# Design review: a minibinder against an anaerobic ribonucleoside-triphosphate reductase-activating protein

An isoleucine stands out at this site, sitting beside a valine on a loop, with a glutamate and an aspartate flanking the hydrophobic pair. It belongs to the target, the anaerobic ribonucleoside-triphosphate reductase-activating protein from Acholeplasmataceae, of which the sequence here may be a single domain.

Target sequence: MKIRIAGVIKESIVDGPGIRFVVFTQGCPFNCPGCHNTNTHDFLGGKLIDIKTIIEDIKRQKMLRGLTISGGEPLMQTEACLEIVKGVKPFLTDIIVYTGFTWEEICNQLPTNPQLTELLHQIDYLIEGRYLETERDLSLKYRGSRNQRIIDVAKTLEIGKIFIKDFD

The binder is a helical miniprotein of 79 residues.

Starting sequence: MSREEEVRREAEYLAPILRRDVERAEARHGVRDAEELEEIIRRVFKVVVRNLPRRLPHPLLLAAAEEFIDRLIEERRRR

This is the structural model for those sequences.
């Protein structure tokens, strides 16, 4: 199975807590003003790579806390993201996915999207929502605008209401 | 080695390691000016101190951060 990516960062300290391997997926349907990853928007950009290569690269990194999947829009390649997550989850503390979709938009898709449903059960945190310049706030950790939320996915699914994660 | 030379050497060592992550944080927040850039760099540097093996005492790490801030701001002024 292959995934289209813009690239990876093997040891990031700004895309979640601890040292993280970051996968930047290629292709984004949202043309948000002020987007910080505009080079990832073109669905024909980046490169196709076998997910096994990414999984092996992650397993080789000895200092990782977790995996972050970001880029354009990871949920445009949900199946590939899910298989990467399943391949590395036992070796990592946590898994984070960024998405321009809101939690509410995702929930509306779950009844007809079993791969997305499974992905949510496999990840720890979802950083969701589109960047909005009018909501920018320099004090925010791992997100650029106040409308975006860091969701504890397991707690949210268990209780049926949104639980916000604070990484202090 | 002088304290000043130790600080300069540490700043030169840290700069390429941190530049990518600072640029990503800069873009994420839509940084507009040198004051905002300085704040972002300081926040990224706090994360470095917390997560990477310590190479210098904290006062020298702070001095290295200030030198890195000055260099990055000067680079941005040439745009």
């Amino acid at each position: 199975m292959k995934i289209r990516i813009a690239g990876v960062i093997k040891e990031s300290i700004v895309d979640g807590p601890g040292i993280r391997f970051v996968v930047f997926t290629q292709g984004c349907p949202f043309n948000c003003p002020g987007c910080h990853n505009t080079n990832t928007h073109d669905f024909l950009g980046g490169k196709l790579i076998d997910i096994k290569t990414i999984i092996e690269d992650i397993k080789r990194q000895k200092m990782l806390r977790g995996l972050t999947i970001s880029g354009g829009e990871p949920l445009m390649q949900t199946e590939a993201c899910l298989e990467i997550v399943k391949g590395v989850k036992p070796f990592l503390t946590d898994i984070i996915v960024y998405t321009g979709f809101t939690w509410e938009e995702i929930c509306n898709q779950l009844p007809t999207n079993p791969q997305l449903t499974e992905l949510l059960h496999q990840i720890d945190y979802l950083i969701e929502g589109r960047y909005l310049e009018t909501e920018r706030d320099l004090s925010l950790k791992y997100r650029g605008s106040r409308n975006q939320r860091i969701i504890d996915v397991a707690k949210t699914l268990e209780i049926g209401k949104i639980f916000i994660k604070d990484f202090d | 080695m002088s304290r000043e030379e130790e600080v300069r050497r540490e700043a030169e060592y840290l700069a390429p390691i941190l530049r990518r992550d600072v640029e990503r944080a800069e873009a994420r927040h839509g940084v507009r000016d040198a004051e905002e850039l300085e704040e972002i760099i300081r926040r990224v540097f706090k994360v470095v101190v917390r997560n990477l093996p310590r190479r210098l005492p904290h006062p020298l790490l702070l001095a290295a951060a200030e030198e890195f801030i000055d260099r990055l701001i000067e680079e941005r002024r040439r745009r």

Every structure and every effect on binding described here is computed, not measured. Each variant is compared with the baseline, meaning the best design up to that point.

## Helix 1, helix 2 and the loop between them

V31Y, in the binder loop after helix 1, lowers predicted affinity. It replaces a small branched side chain with a large aromatic one. Neither the starting design nor the variant can be placed reliably on the target, so no contact explains the loss.

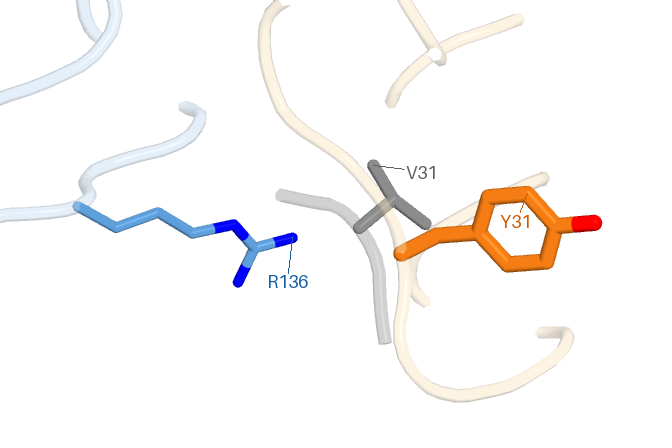
V31Y is shown with target Arg136, with the old side chain in gray, the new one in orange and the target residue in blue. Each close-up shows one of several predicted models, with close polar atoms joined by dashes; a bond that most other predictions lack is treated as absent in the text.

With R20I, on helix 1, predicted affinity stays about level. Trading a positive charge for a hydrophobic side chain leaves the binding mode unresolved, and the mutation is not kept.

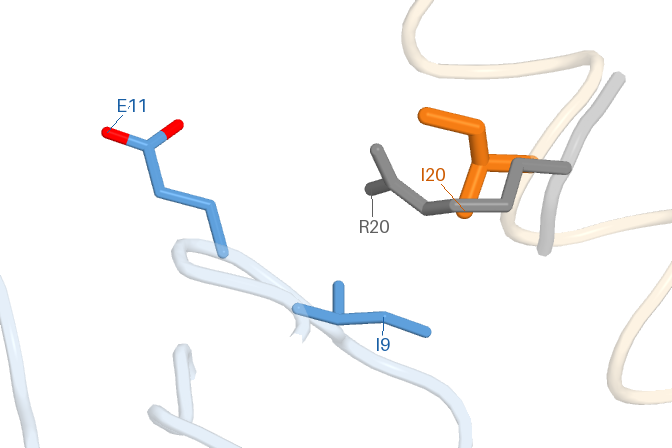
R20I is shown with target Ile9 and Glu11.

V31F+E36T gives a predicted loss. It puts a ring in the binder's loop and removes a negative charge from helix 2, again without a dependable pose. Both aromatic replacements of binder Val31 accompany a decline, but here the second mutation could equally be responsible.

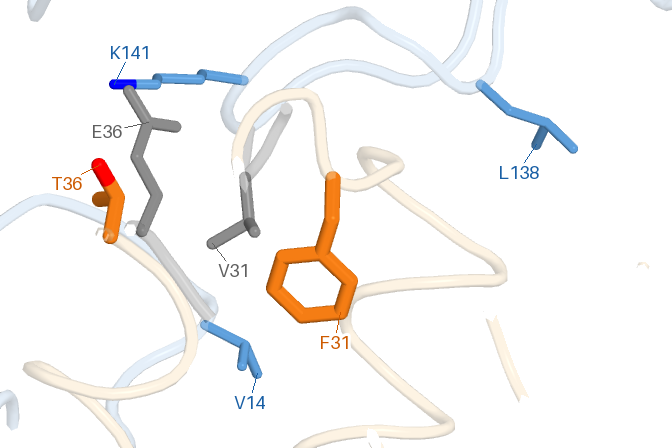
V31F+E36T is shown with target Val14, Leu138 and Lys141, with the old binder laid onto the new pose.

R20E reverses a charge on helix 1, and predicted affinity falls. There are no trustworthy contacts to compare. Since isoleucine is tolerated here, the added acid seems a likelier cause than the missing arginine.

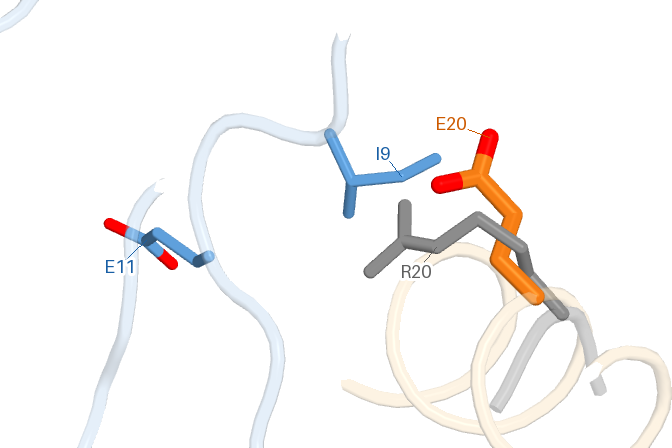
R20E is shown with target Ile9 and Glu11.

For R28V+V44T, the result is a predicted loss. Helix 1 gives up a long cationic side chain, while a hydrophobic position on helix 2 becomes more polar. The pose remains uncertain, and the two effects cannot be separated.

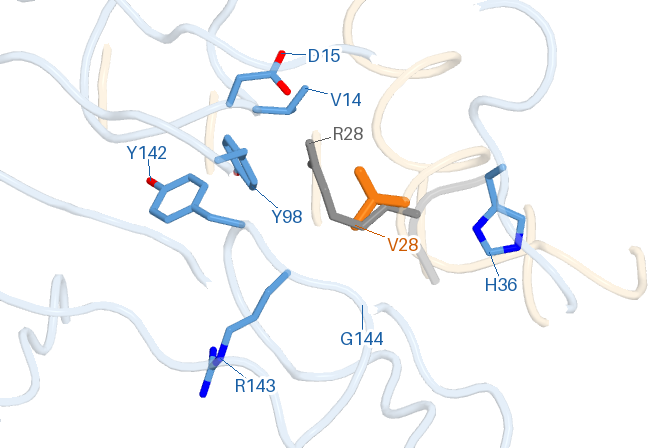
R28V is shown with target residues including Val14, Asp15, Tyr142 and Arg143.

N51E, on helix 2, raises predicted affinity and becomes the baseline. The binder now adopts a well-defined pose, in which its Glu51 rests against target Gly18. Glycine leaves the backbone accessible, and the longer glutamate may reach it more easily than asparagine does. The new charge forms no salt bridge, however, and this modest contact may be only part of the explanation.

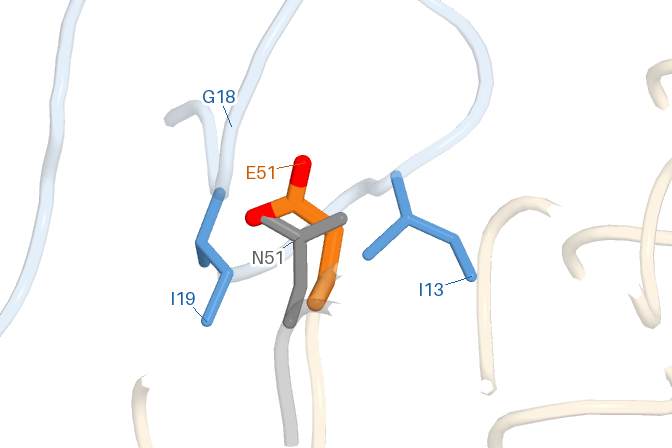
N51E is shown with target Ile13, Gly18 and Ile19.

## Around target His36, Arg136 and Asp15

A27S leaves predicted affinity essentially unchanged. On helix 1, binder Ala27 lies against target His36 and makes a backbone hydrogen bond to it. Serine keeps the packing and hydrogen-bonds to the histidine's backbone. Elsewhere, binder Leu52 meets target Ile19 and binder Pro53 meets target Met63, but these additions bring no net benefit, and alanine stays.

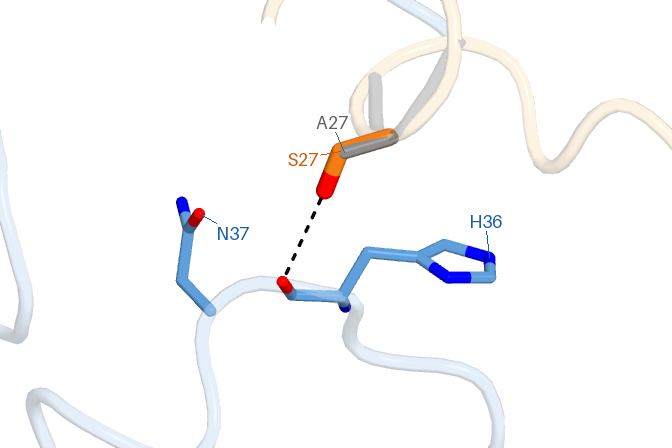
A27S is shown with target His36 and Asn37.

Predicted affinity falls sharply with E36R. In the baseline, binder Glu36 on helix 2 forms a salt bridge with target Arg136 and leans on target Leu138, whereas the variant has no reliable pose. The likely cause is that an attractive charge pair becomes two arginines that repel each other.

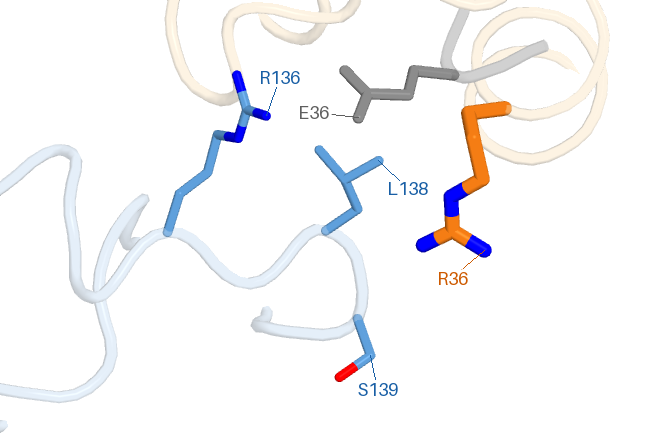
E36R is shown with target Arg136, Leu138 and Ser139.

A27H makes no appreciable difference to predicted affinity and is not carried forward. Like alanine, the new histidine touches target His36 and bonds to it through the backbone. With alanine, serine and histidine performing alike, this contact appears to depend little on the side chain.

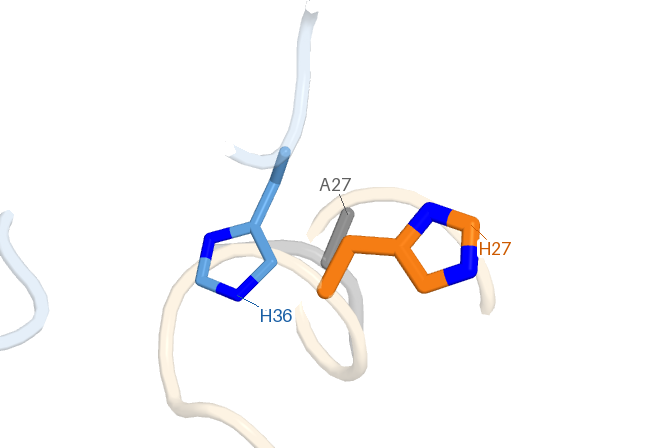
A27H is shown with target His36.

V31I produces a large predicted loss. Binder Val31 only grazes target Arg136, yet one extra carbon leaves the complex without a settled pose. So faint a contact does not explain the effect. Every larger residue tried here accompanies a decline, which suggests that the binder's loop has little room to spare.

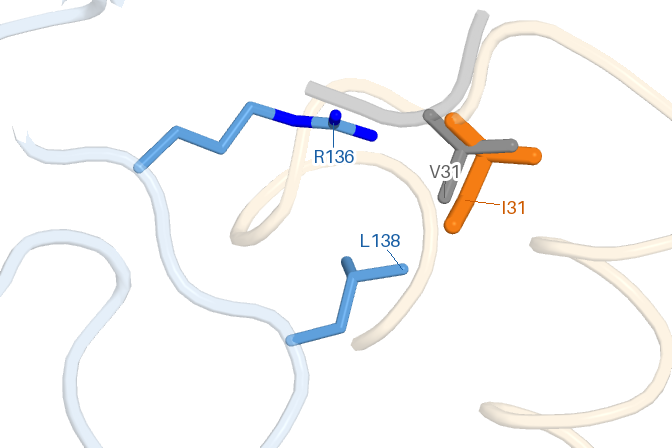
V31I is shown with target Arg136 and Leu138.

R24K, on helix 1, lowers predicted affinity. Binder Arg24 pairs with target Asp15 in a salt bridge and lies against target Phe24, and with lysine the placement becomes uncertain. Charge alone seems insufficient: arginine's flat guanidinium group can donate several hydrogen bonds and offer a broad packing surface, which lysine's amine reproduces poorly.

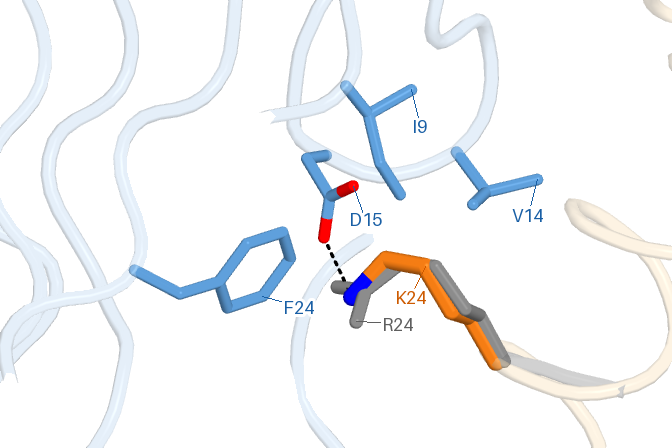
R24K is shown with target Ile9, Val14, Asp15 and Phe24.

## The target's Glu11 to Ile19 loop and the interface margins

R55F, on helix 2, brings a predicted gain and joins N51E in the baseline. Neither side chain holds a steady contact with the target at this stage. Elsewhere, binder Arg20 gains a salt bridge to target Glu11, while packing is lost between binder Glu39 and target Leu138 and between binder Val48 and target Ile13. The binder may sit a little differently, but these mixed changes do not clearly account for the gain.

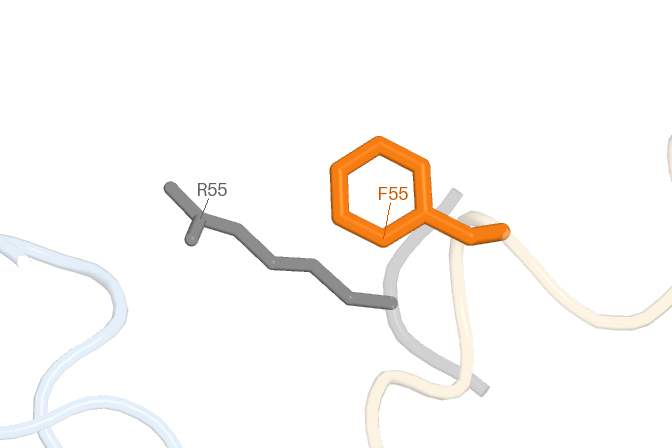
R55F is shown with the old binder laid onto the new pose and no target residue near enough to draw.

With Y13R+L37A, predicted affinity rises, and both mutations are kept. On helix 1, binder Tyr13 has no lasting target partner, whereas Arg13 forms a salt bridge with target Glu11. Binder Arg20 gives up its own bridge to that glutamate, and binder Glu39 returns to target Leu138. Position 37, on helix 2, makes no steady target contact as either leucine or alanine. The new charge pair is a plausible contributor, but neither mutation is tested alone.

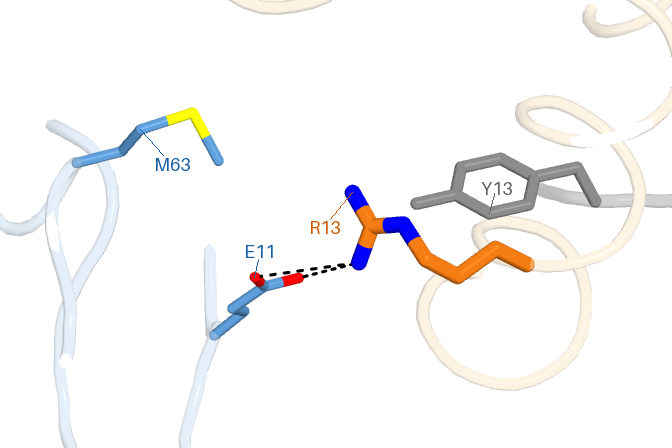
Y13R is shown with target Glu11 and Met63.

D21A causes a steep fall in predicted affinity. Binder Asp21, on helix 1, hydrogen-bonds to the backbone of target Ile13 and nestles against target Ile13 and Val14. Alanine's methyl group cannot accept that bond, and the variant loses its defined pose. The aspartate probably holds the helix in register with the target loop.

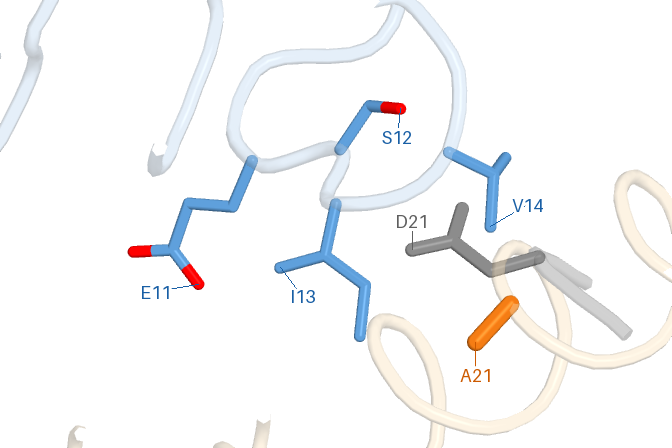
D21A is shown laid onto the earlier design's pose, with target Glu11, Ser12, Ile13 and Val14.

V48F yields a predicted gain and enters the baseline. On helix 2, binder Val48 hardly reaches target Ile13, while phenylalanine packs against it. Binder Glu51 and Arg54 also pick up contacts with target Ile19. The larger ring probably fills a gap beside the isoleucine and buries more nonpolar surface.

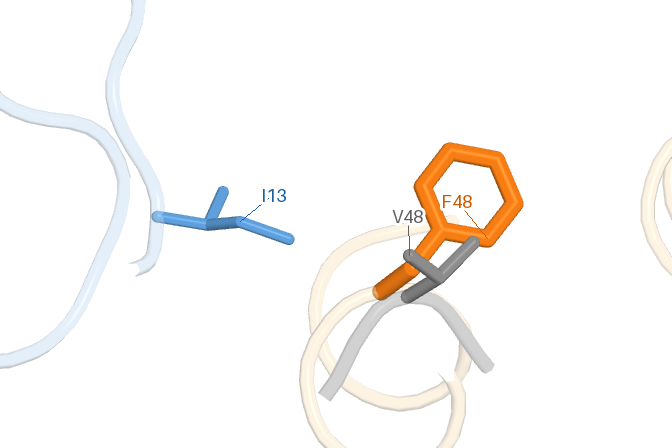
V48F is shown with target Ile13.

Predicted affinity falls with H58E, in the binder loop after helix 2. Neither residue engages the target consistently, so the effect appears indirect. Target Glu11 switches its salt bridge from binder Arg13 to Arg20, binder Ala27 loses its packing against target His36, and binder Arg24 gains contact with target Val14. The added charge may disturb how helix 1 sits, though the contacts do not establish this.

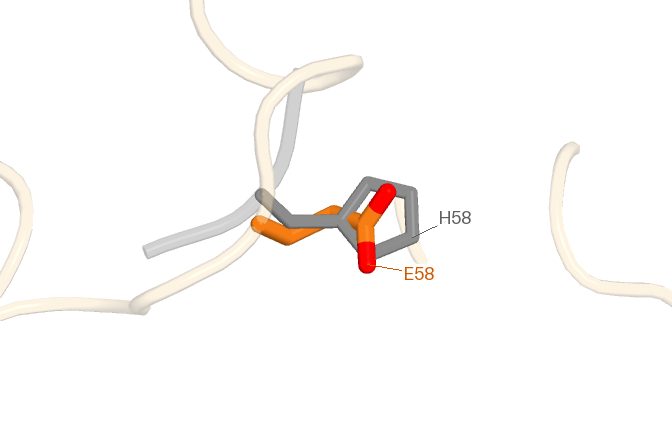
H58E is shown with no target residue near enough to draw.

R20I+A65S leaves predicted affinity about where it is, and the baseline stands. Binder Arg20 rests on target Ile9, which the substituted isoleucine only brushes. Position 65, on helix 3, has no stable target contact in either form. As with R20I alone, the arginine appears dispensable, although the two mutations could offset each other.

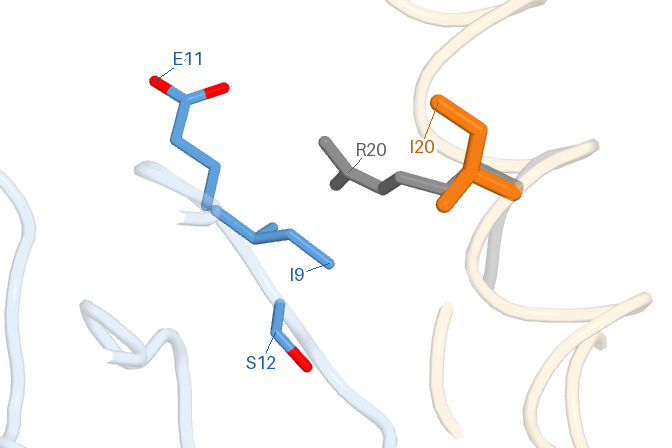
R20I is shown with target Ile9, Glu11 and Ser12.

## The whole interface

The best design carries Y13R+L37A+V48F+N51E+R55F. Its predicted affinity is far above that of the start, and its interface is modelled with confidence.

Final sequence: MSREEEVRREAERLAPILRRDVERAEARHGVRDAEEAEEIIRRVFKVFVRELPRFLPHPLLLAAAEEFIDRLIEERRRR

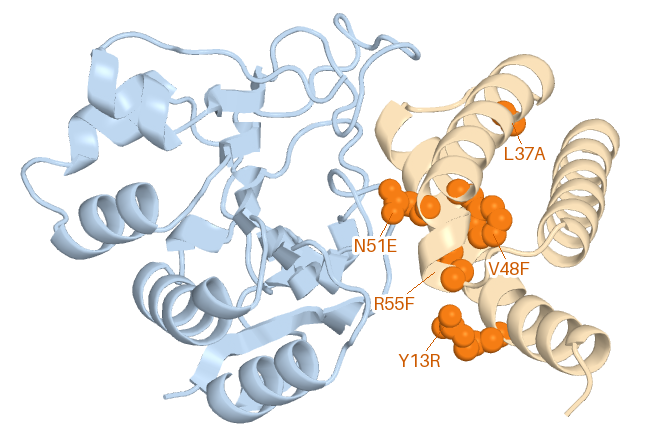
The final complex is shown with the target in pale blue, the binder in pale orange and the side chains that differ from the start as orange spheres.

On helix 1, the predictions favor specific polar side chains: aspartate at binder position 21 for the backbone of target Ile13, and arginine at 24 for target Asp15 and Phe24. Arginine at binder position 13 complements target Glu11, though its benefit is seen only alongside L37A. Binder Arg28 also bridges to target Asp15, and binder His29 bonds to the backbone of target Asp137 and Leu140, but neither contribution is isolated.

On helix 2, they favor glutamate at binder position 36 opposite target Arg136, phenylalanine at 48 against target Ile13, and glutamate at 51 over target Gly18 and Ile19. Phenylalanine is also preferred at binder position 55, where it lies against target Ile19 and Met63 in the final model.

Binder position 27 tolerates serine or histidine, and position 20 tolerates isoleucine. The predictions argue against glutamate at binder positions 20 and 58 and lysine at 24, and most strongly against removing the aspartate at 21, reversing the charge at 36, or enlarging the valine at 31 even to isoleucine.